# Side-chain replacements in a minibinder against the Upf1 CH-rich domain

A tyrosine set in a cysteine-bearing loop was the most distinctive residue of the site, which also took in a hydrophobic strand and the loops around it. The target was the CH-rich domain of Upf1 (regulator of nonsense transcripts 1 homolog) from Neurospora crassa, and the design was a 64-residue minibinder. All structures and binding outcomes described here were computed predictions, not measurements.

Target sequence: EKELPPHACAYCGIHSPSSVVKCLTCNKWFCSAKGSAFSSHIVNHLVRARHKEVQLHPESSLGDTVLECYNCGTKNVFILGFIPAKSDTVVVLLCRQPCGASTSTKDMSWDISRWQPLIEDRAFLNWLVTPPTDAEQLRARHLTPPMIAKLEEMWKEA

Starting design: PRRRFRGSLAVVREGDDEVRAAIYPTFFADGSVDAEPRDERFARFRRSFPSLEALVDALERFLQ

Predicted starting complex, target first:
């Protein structure tokens, strides 16, 4: 087994910069692959560890962006989503509540019906965190639920 | 008093996902916004704008 880069997914080893994010609570990286679970590795980790905050990879299309509400600064990805500023060309990251419930923020009027959550179907939006290719997933470590639990227990001891 | 926070302002073209960038706004009490692009293609926007709307308008003009 070859040495993996520091940003390799802690579950499966996938490390394409566009497909991984860093959990800001534990500093481990997780990918958008679902493996044998119904959730992506990113969402699986965040839910099971009760962590909420992530940073994108520096070489991803949005750079090393910390995902946070432009208005209040919350980093809780479970309440964050994208909303168009005027046209669909420029979108901002805005929490659904309380900021999305406001009539306006920072001199902008938002059409909340166009708000799209960051996480749908237990995965981050595909354009934000790209699903790995089939070839990448074939080369990745295949994990069963018991193997996932054992691995997570090892992280708690480190 | 100066107030700083960083949000995410992503640039996405509908129907063409070729251009995507994060621009971090810092808001001040007078309503002005300092923009910090994370993508060198948008380096021209590393400056102050009188409002968030002004920044958005400038971005939309640049993107056509």
């Amino acid at each position: 087994e070859k040495e993996l880069p520091p940003h390799a997914c802690a579950y499966c080893g996938i490390h394409s910069p566009s497909s991984v994010v860093k959990c800001l609570t534990c500093n481990k990286w997780f990918c958008s692959a679902k493996g044998s679970a119904f959730s992506s590795h990113i969402v699986n980790h965040l839910v099971r560890a009760r962590h909420k905050e992530v940073q994108l990879h520096p070489e991803s299309s949005l750079g090393d962006t910390v995902l946070e509400c432009y208005n209040c600064g919350t980093k809780n990805v479970f309440i964050l989503g994208f909303i168009p500023a005027k046209s669909d060309t420029v979108v901002v990251l805005l929490c659904r509540q309380p900021c999305g419930a406001s009539t306006s923020t920072k001199d902008m009027s938002w059409d909340i019906s166009r708000w799209q959550p960051l996480i749908e179907d237990r995965a981050f939006l595909n354009w934000l965190v790209t699903p790995p290719t089939d070839a990448e997933q074939l080369r990745a470590r295949h994990l069963t639920p018991p193997m996932i639990a054992k691995l997570e227990e090892m992280w708690k001891e480190a | 008093p100066r107030r700083r926070f960083r949000g995410s302002l992503a640039v996405v073209r509908e129907g063409d996902d070729e251009v995507r960038a994060a621009i971090y706004p810092t808001f001040f009490a007078d309503g002005s916004v300092d923009a910090e692009p994370r993508d060198e293609r948008f380096a021209r926007f590393r400056r102050s704008f009188p409002s968030l709307e002004a920044l958005v308008d400038a971005l939309e003009r640049f993107l056509q």

The binder's first strand initially paired with the target strand around Val91, while its helix lay against the target loop containing Lys86. Each step made one or more replacements in the template, meaning the best design so far.

## Step 1: A21I, D39H and E60S

The combination of A21I, D39H and E60S ranked lower than the starting design. Binder Glu60, in the helix, had hydrogen-bonded to target Ser87, whereas Ala21 in the second strand and Asp39 in a loop had only grazed the target near Ser61. Serine may have been too short to keep those bonds, but the variant could not be placed reliably, and the cause remained open.

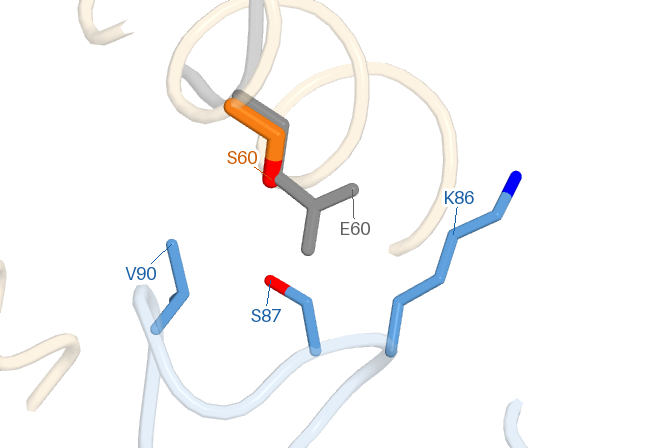
The E60S replacement, with the old side chain in gray, the new one in orange and target Lys86, Ser87 and Val90 in blue. Here and below, any dashes link polar atoms that lie close in one sampled model; the discussion ignores those that don't recur across predictions.

## Step 2: L9I, L52W and V56Y

With L9I, L52W and V56Y, the design was predicted to bind more weakly. Binder Leu9, in the first strand, had rested on target Val90 and Val92. From the binder's helix, Leu52 had met target Tyr70 and Met108, and Val56 had met target Ala85 and Lys86. No dependable complex emerged, perhaps because the aromatic rings crowded this helix face.

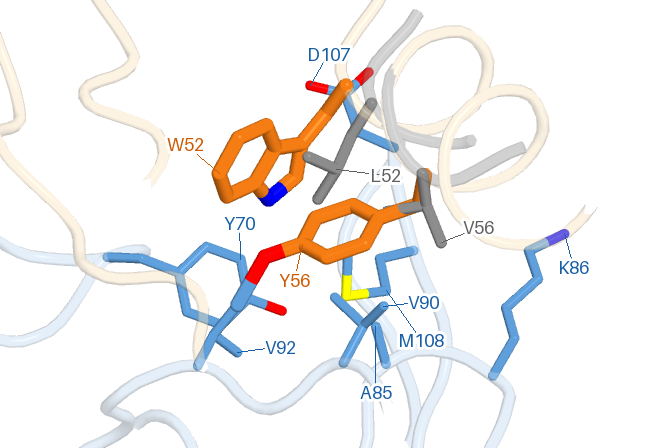
L52W and V56Y beside target Tyr70, Ala85, Lys86 and Met108.

## Step 3: R3Y, R6H and R13T

The loop replacements R3Y, R6H and R13T left the ranking about the same and were not kept. Binder Tyr3 removed a positive charge near target Lys106, binder His6 retained a backbone hydrogen bond to target Glu68, and position 13 still had no persistent contact. These arginine side chains therefore seemed dispensable.

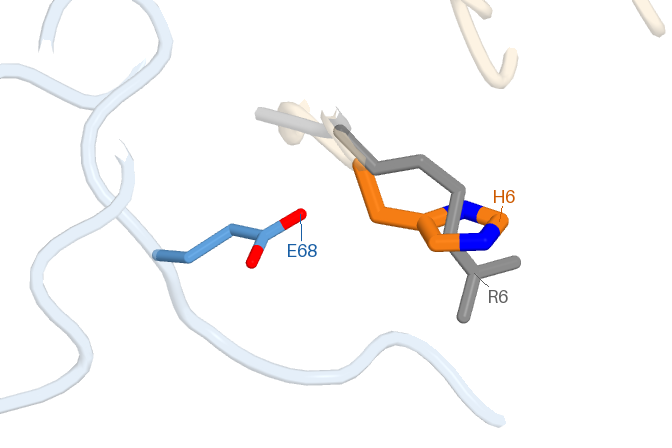
R6H beside target Glu68.

## Step 4: S8Y, R20V and R38N

A design carrying S8Y, R20V and R38N probably ranked worse. In the binder's loops, Ser8 had hydrogen-bonded to the target backbone at Val66 and Leu93, Arg20 had leaned on target Trp127, and Arg38 had formed a salt bridge with target Asp64. The variant's placement was too uncertain to show which change mattered.

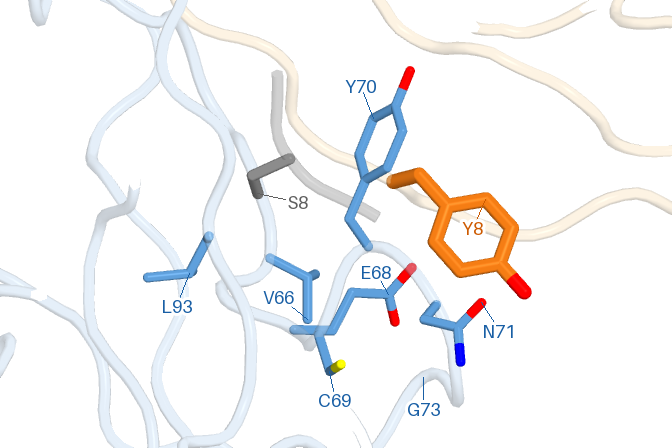
S8Y among target Val66, Glu68, Tyr70 and Leu93.

## Step 5: L52Y

On its own, L52Y scored below the template, which was still the starting design. Binder Leu52 had fitted against target Tyr70 and Met108, and with tyrosine no trustworthy arrangement was found. As with tryptophan earlier, a rigid ring may have been too large for a space that suited leucine.

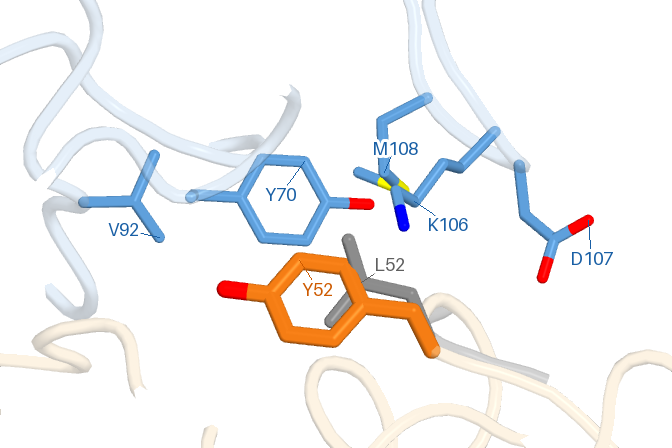
L52Y near target Tyr70, Val92 and Met108.

## Step 6: A10F

The A10F design was predicted to bind more tightly and became the template. In the binder's first strand, Ala10 had touched target Leu62. Phenylalanine kept that contact and the backbone hydrogen bond to target Val91, while also reaching target Thr65, Leu67 and Phe82. It apparently filled a largely hydrophobic hollow that a methyl group had left open.

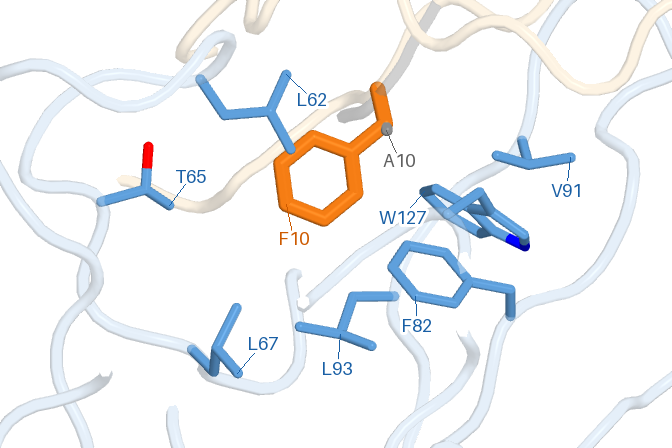
A10F among target Leu62, Thr65, Leu67, Phe82 and Val91.

## Step 7: Y24H

Y24H ranked level with the new template and was not adopted. Like tyrosine, histidine in the binder's second strand lay against target Thr65 and hydrogen-bonded to it, suggesting that either polar ring could serve.

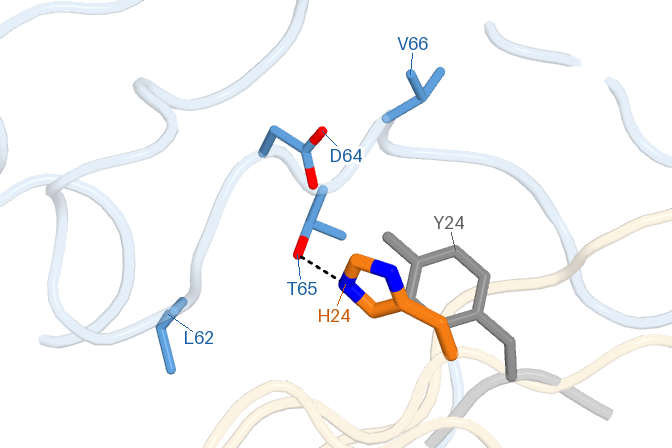
Y24H beside target Leu62, Asp64, Thr65 and Val66.

## Step 8: F5V, V12Q and D17K

Together, F5V, V12Q and D17K were expected to give a weaker binder. Binder Phe5 had covered the target loop from Cys69 to Gly73, of which valine reached only Asn71 and Cys72. Binder Gln12 kept the backbone bond to target Thr89 but lost valine's packing against target Val91 and Trp127, while loop position 17 stayed peripheral. Reduced nonpolar contact was a plausible cause.

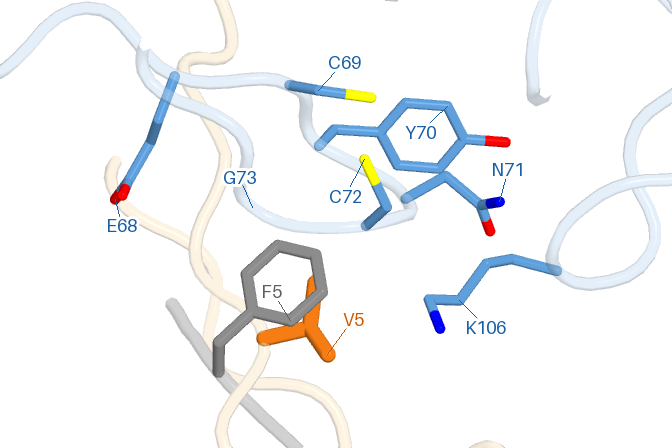
F5V beside the target loop from Glu68 to Gly73.

## Step 9: G7N, V12Q and Y24H

The ranking hardly moved with G7N, V12Q and Y24H, so the template stood. Binder Asn7 added hydrogen bonds to target Glu68 and Tyr70, which glycine had only brushed. Binder Gln12 this time stayed against target Val91, and binder His24 still engaged target Thr65. Glutamine was thus tolerated, at least in this combination.

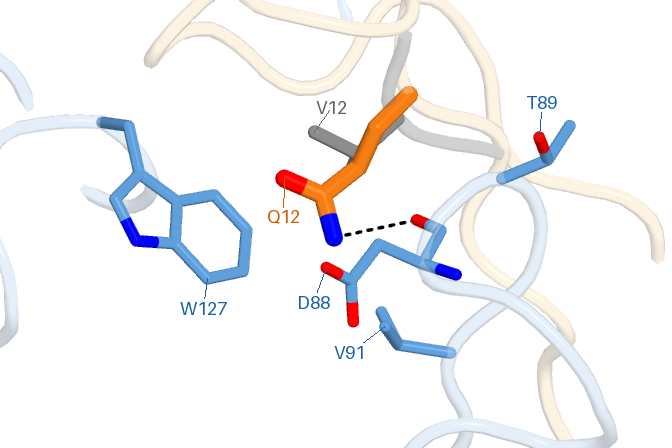
V12Q near target Thr89, Val91 and Trp127.

## Step 10: R20Y

The single replacement R20Y ranked lower. In this template, binder Arg20 had merely skirted target Ser61, whereas tyrosine settled against target Leu62 and Trp127. The added contacts did not explain the outcome.

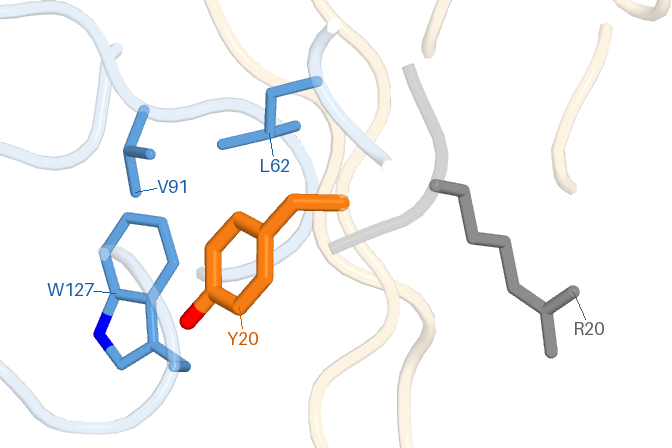
R20Y beside target Leu62, Val91 and Trp127.

## Step 11: F5Y, S8V and F10L

The design with F5Y, S8V and F10L scored slightly above the template and replaced it. Binder Val8 met target Thr65 and Leu93 and paired with the latter's backbone, where serine had become only loosely engaged. Binder Leu10 kept target Leu62 but exchanged Thr65, Leu67 and Phe82 for packing against Val91 and Trp127. Binder Tyr5 left the cysteine-bearing loop for target Lys106. Firmer strand pairing may have helped, although no replacement was isolated.

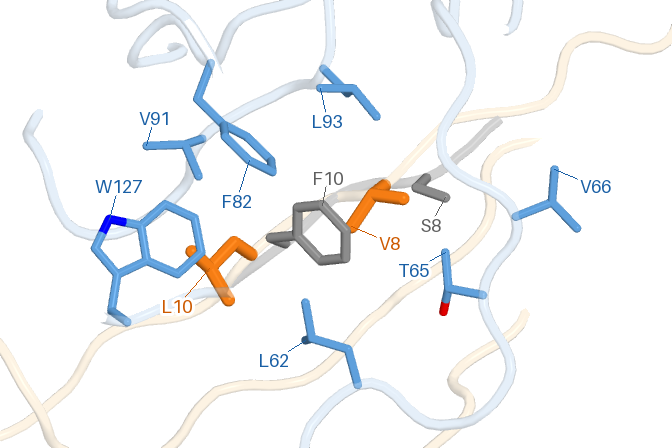
F10L and S8V among target Leu62, Thr65, Val91, Leu93 and Trp127.

## Step 12: Y5V, R38Q and E60Y

Y5V, R38Q and E60Y together probably ranked lower. Binder Val5 no longer reached target Lys106, and neutral Gln38 gave up the salt bridge to target Asp64. Binder Tyr60 lay along target Lys86, Ser87 and Thr89 without glutamate's hydrogen bonds. The salt bridge from binder Glu53 to target Lys86 also disappeared, so lost polar interactions may have outweighed the new packing.

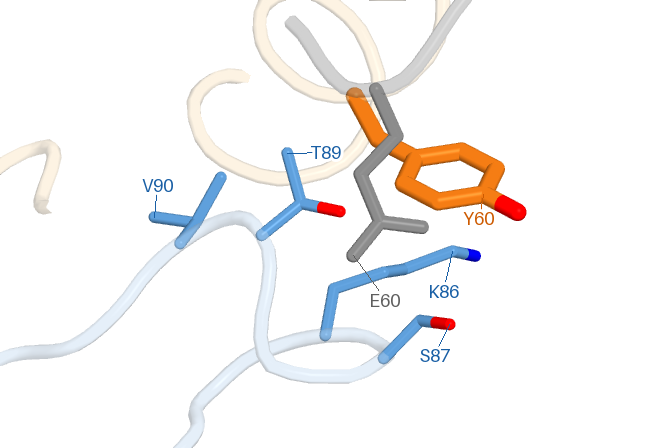
E60Y beside target Lys86, Ser87 and Thr89.

## Step 13: E18R

Weaker binding was predicted for E18R. Neither side chain at this binder loop position contacted the target consistently, so there was no direct explanation. Elsewhere, binder Leu9 parted from target Val90 and Val92, possibly an indirect effect of the charge reversal.

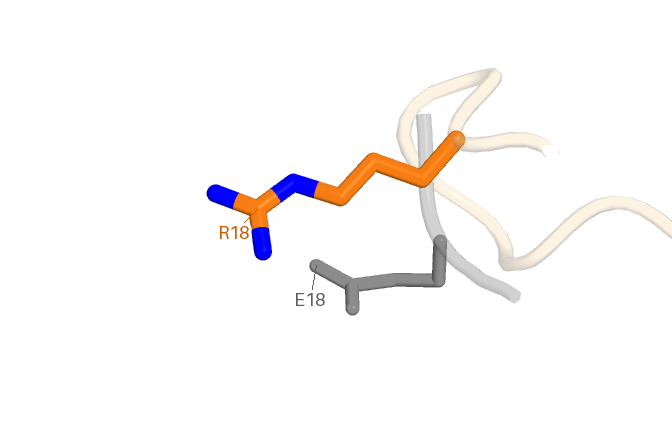
E18R, with the old binder laid onto the new pose and no target residue near enough to be drawn.

## Step 14: Y5I, L59F and L63S

The variant bearing Y5I, L59F and L63S ranked worse. Binder position 5 traded target Lys106 for Tyr70 and Asn71. In the binder's helix, Phe59 met target Val90 as leucine had, while Ser63 largely withdrew from target Thr89. Losing that leucine's nonpolar surface could have contributed.

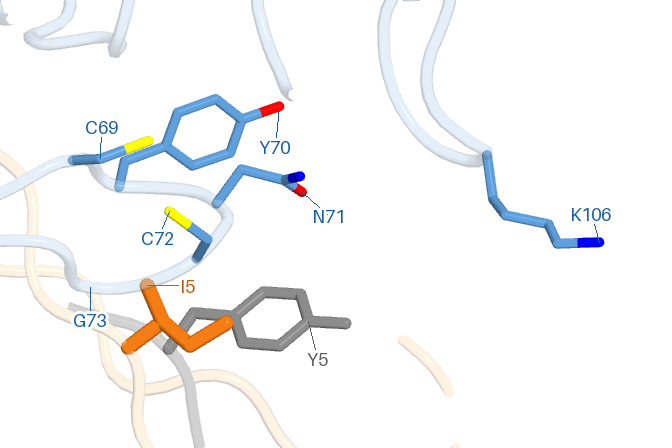
Y5I near target Tyr70, Asn71 and Lys106.

## Step 15: V8H, R20L and F27Q

With V8H, R20L and F27Q, the design scored on a par with the template, which was retained. Binder His8 stayed against target Thr65 and Leu93 but lost the backbone pairing, and binder Leu20 lacked arginine's contact with target Trp127. In the binder's second strand, Gln27 preserved phenylalanine's contacts and added a hydrogen bond to target Tyr70, perhaps offsetting those losses.

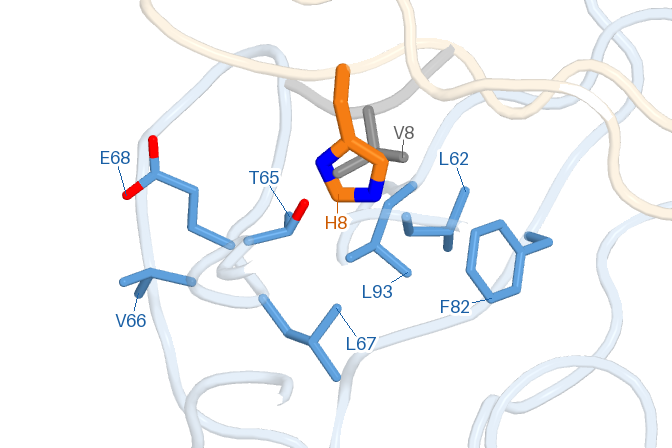
V8H among target Thr65, Glu68, Phe82 and Leu93.

## Step 16: V8S, V19P and Y24H

The design combining V8S, V19P and Y24H ranked far higher and became the template. The binder shifted on the target. Its restored Ser8 left target Leu93, hydrogen-bonded to target Thr65 and Glu68, and touched target Tyr70. Binder His24 exchanged tyrosine's bond to target Thr65 for one to the backbone of target Leu62, and lay along target Gly63 to Thr65.

Binder Pro19, like valine before it, made no lasting contact, but it may have stiffened its loop in favor of the new arrangement. Because Y24H alone had changed little and Ser8 had been present earlier, the gain could be credited only to the combination.

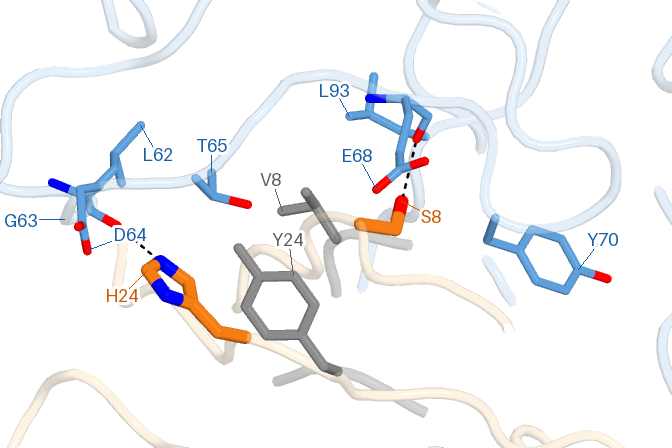
V8S and Y24H beside target Leu62, Asp64, Thr65, Glu68 and Tyr70.

## The design carrying F5Y, A10L, V19P and Y24H

The design from step 16 was the best overall. It ranked far better than the start, although its interface was predicted with only moderate confidence.

Final design: PRRRYRGSLLVVREGDDEPRAAIHPTFFADGSVDAEPRDERFARFRRSFPSLEALVDALERFLQ

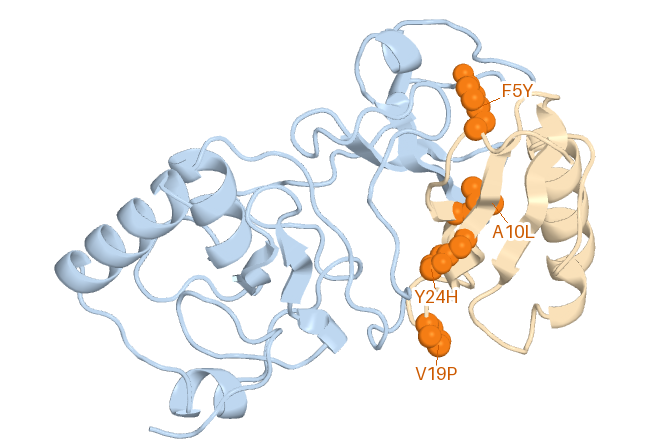
The whole final complex, with the target in pale blue, the binder in pale orange and the side chains that differ from the start as orange spheres.

The predictions favored a hydrophobic binder strand paired with the target backbone at Val91. At binder position 10, phenylalanine outranked alanine, and leucine also served. After the shift, binder Leu9, Leu10 and Val11 together covered target Phe82, Val91, Val92, Leu93 and Trp127. Along the target loop from Leu62 to Glu68, the preferred arrangement used a small hydrogen-bonding Ser8 and a polar His24 ring, accompanied by Pro19 in a binder loop. Target Tyr70 was surrounded by binder Arg6, Ser8, Phe27 and Leu52.

On the binder's helix, the highest-ranking designs kept aliphatic side chains at positions 52, 56, 59 and 63, with acidic ones at 53 and 57 for target Lys86 and at 60 for target Ser87. The predictions most clearly disfavored tyrosine at binder positions 20 and 52 and arginine at 18. Less certainly, since other replacements accompanied them, they also argued against giving up binder Glu60 or Leu63.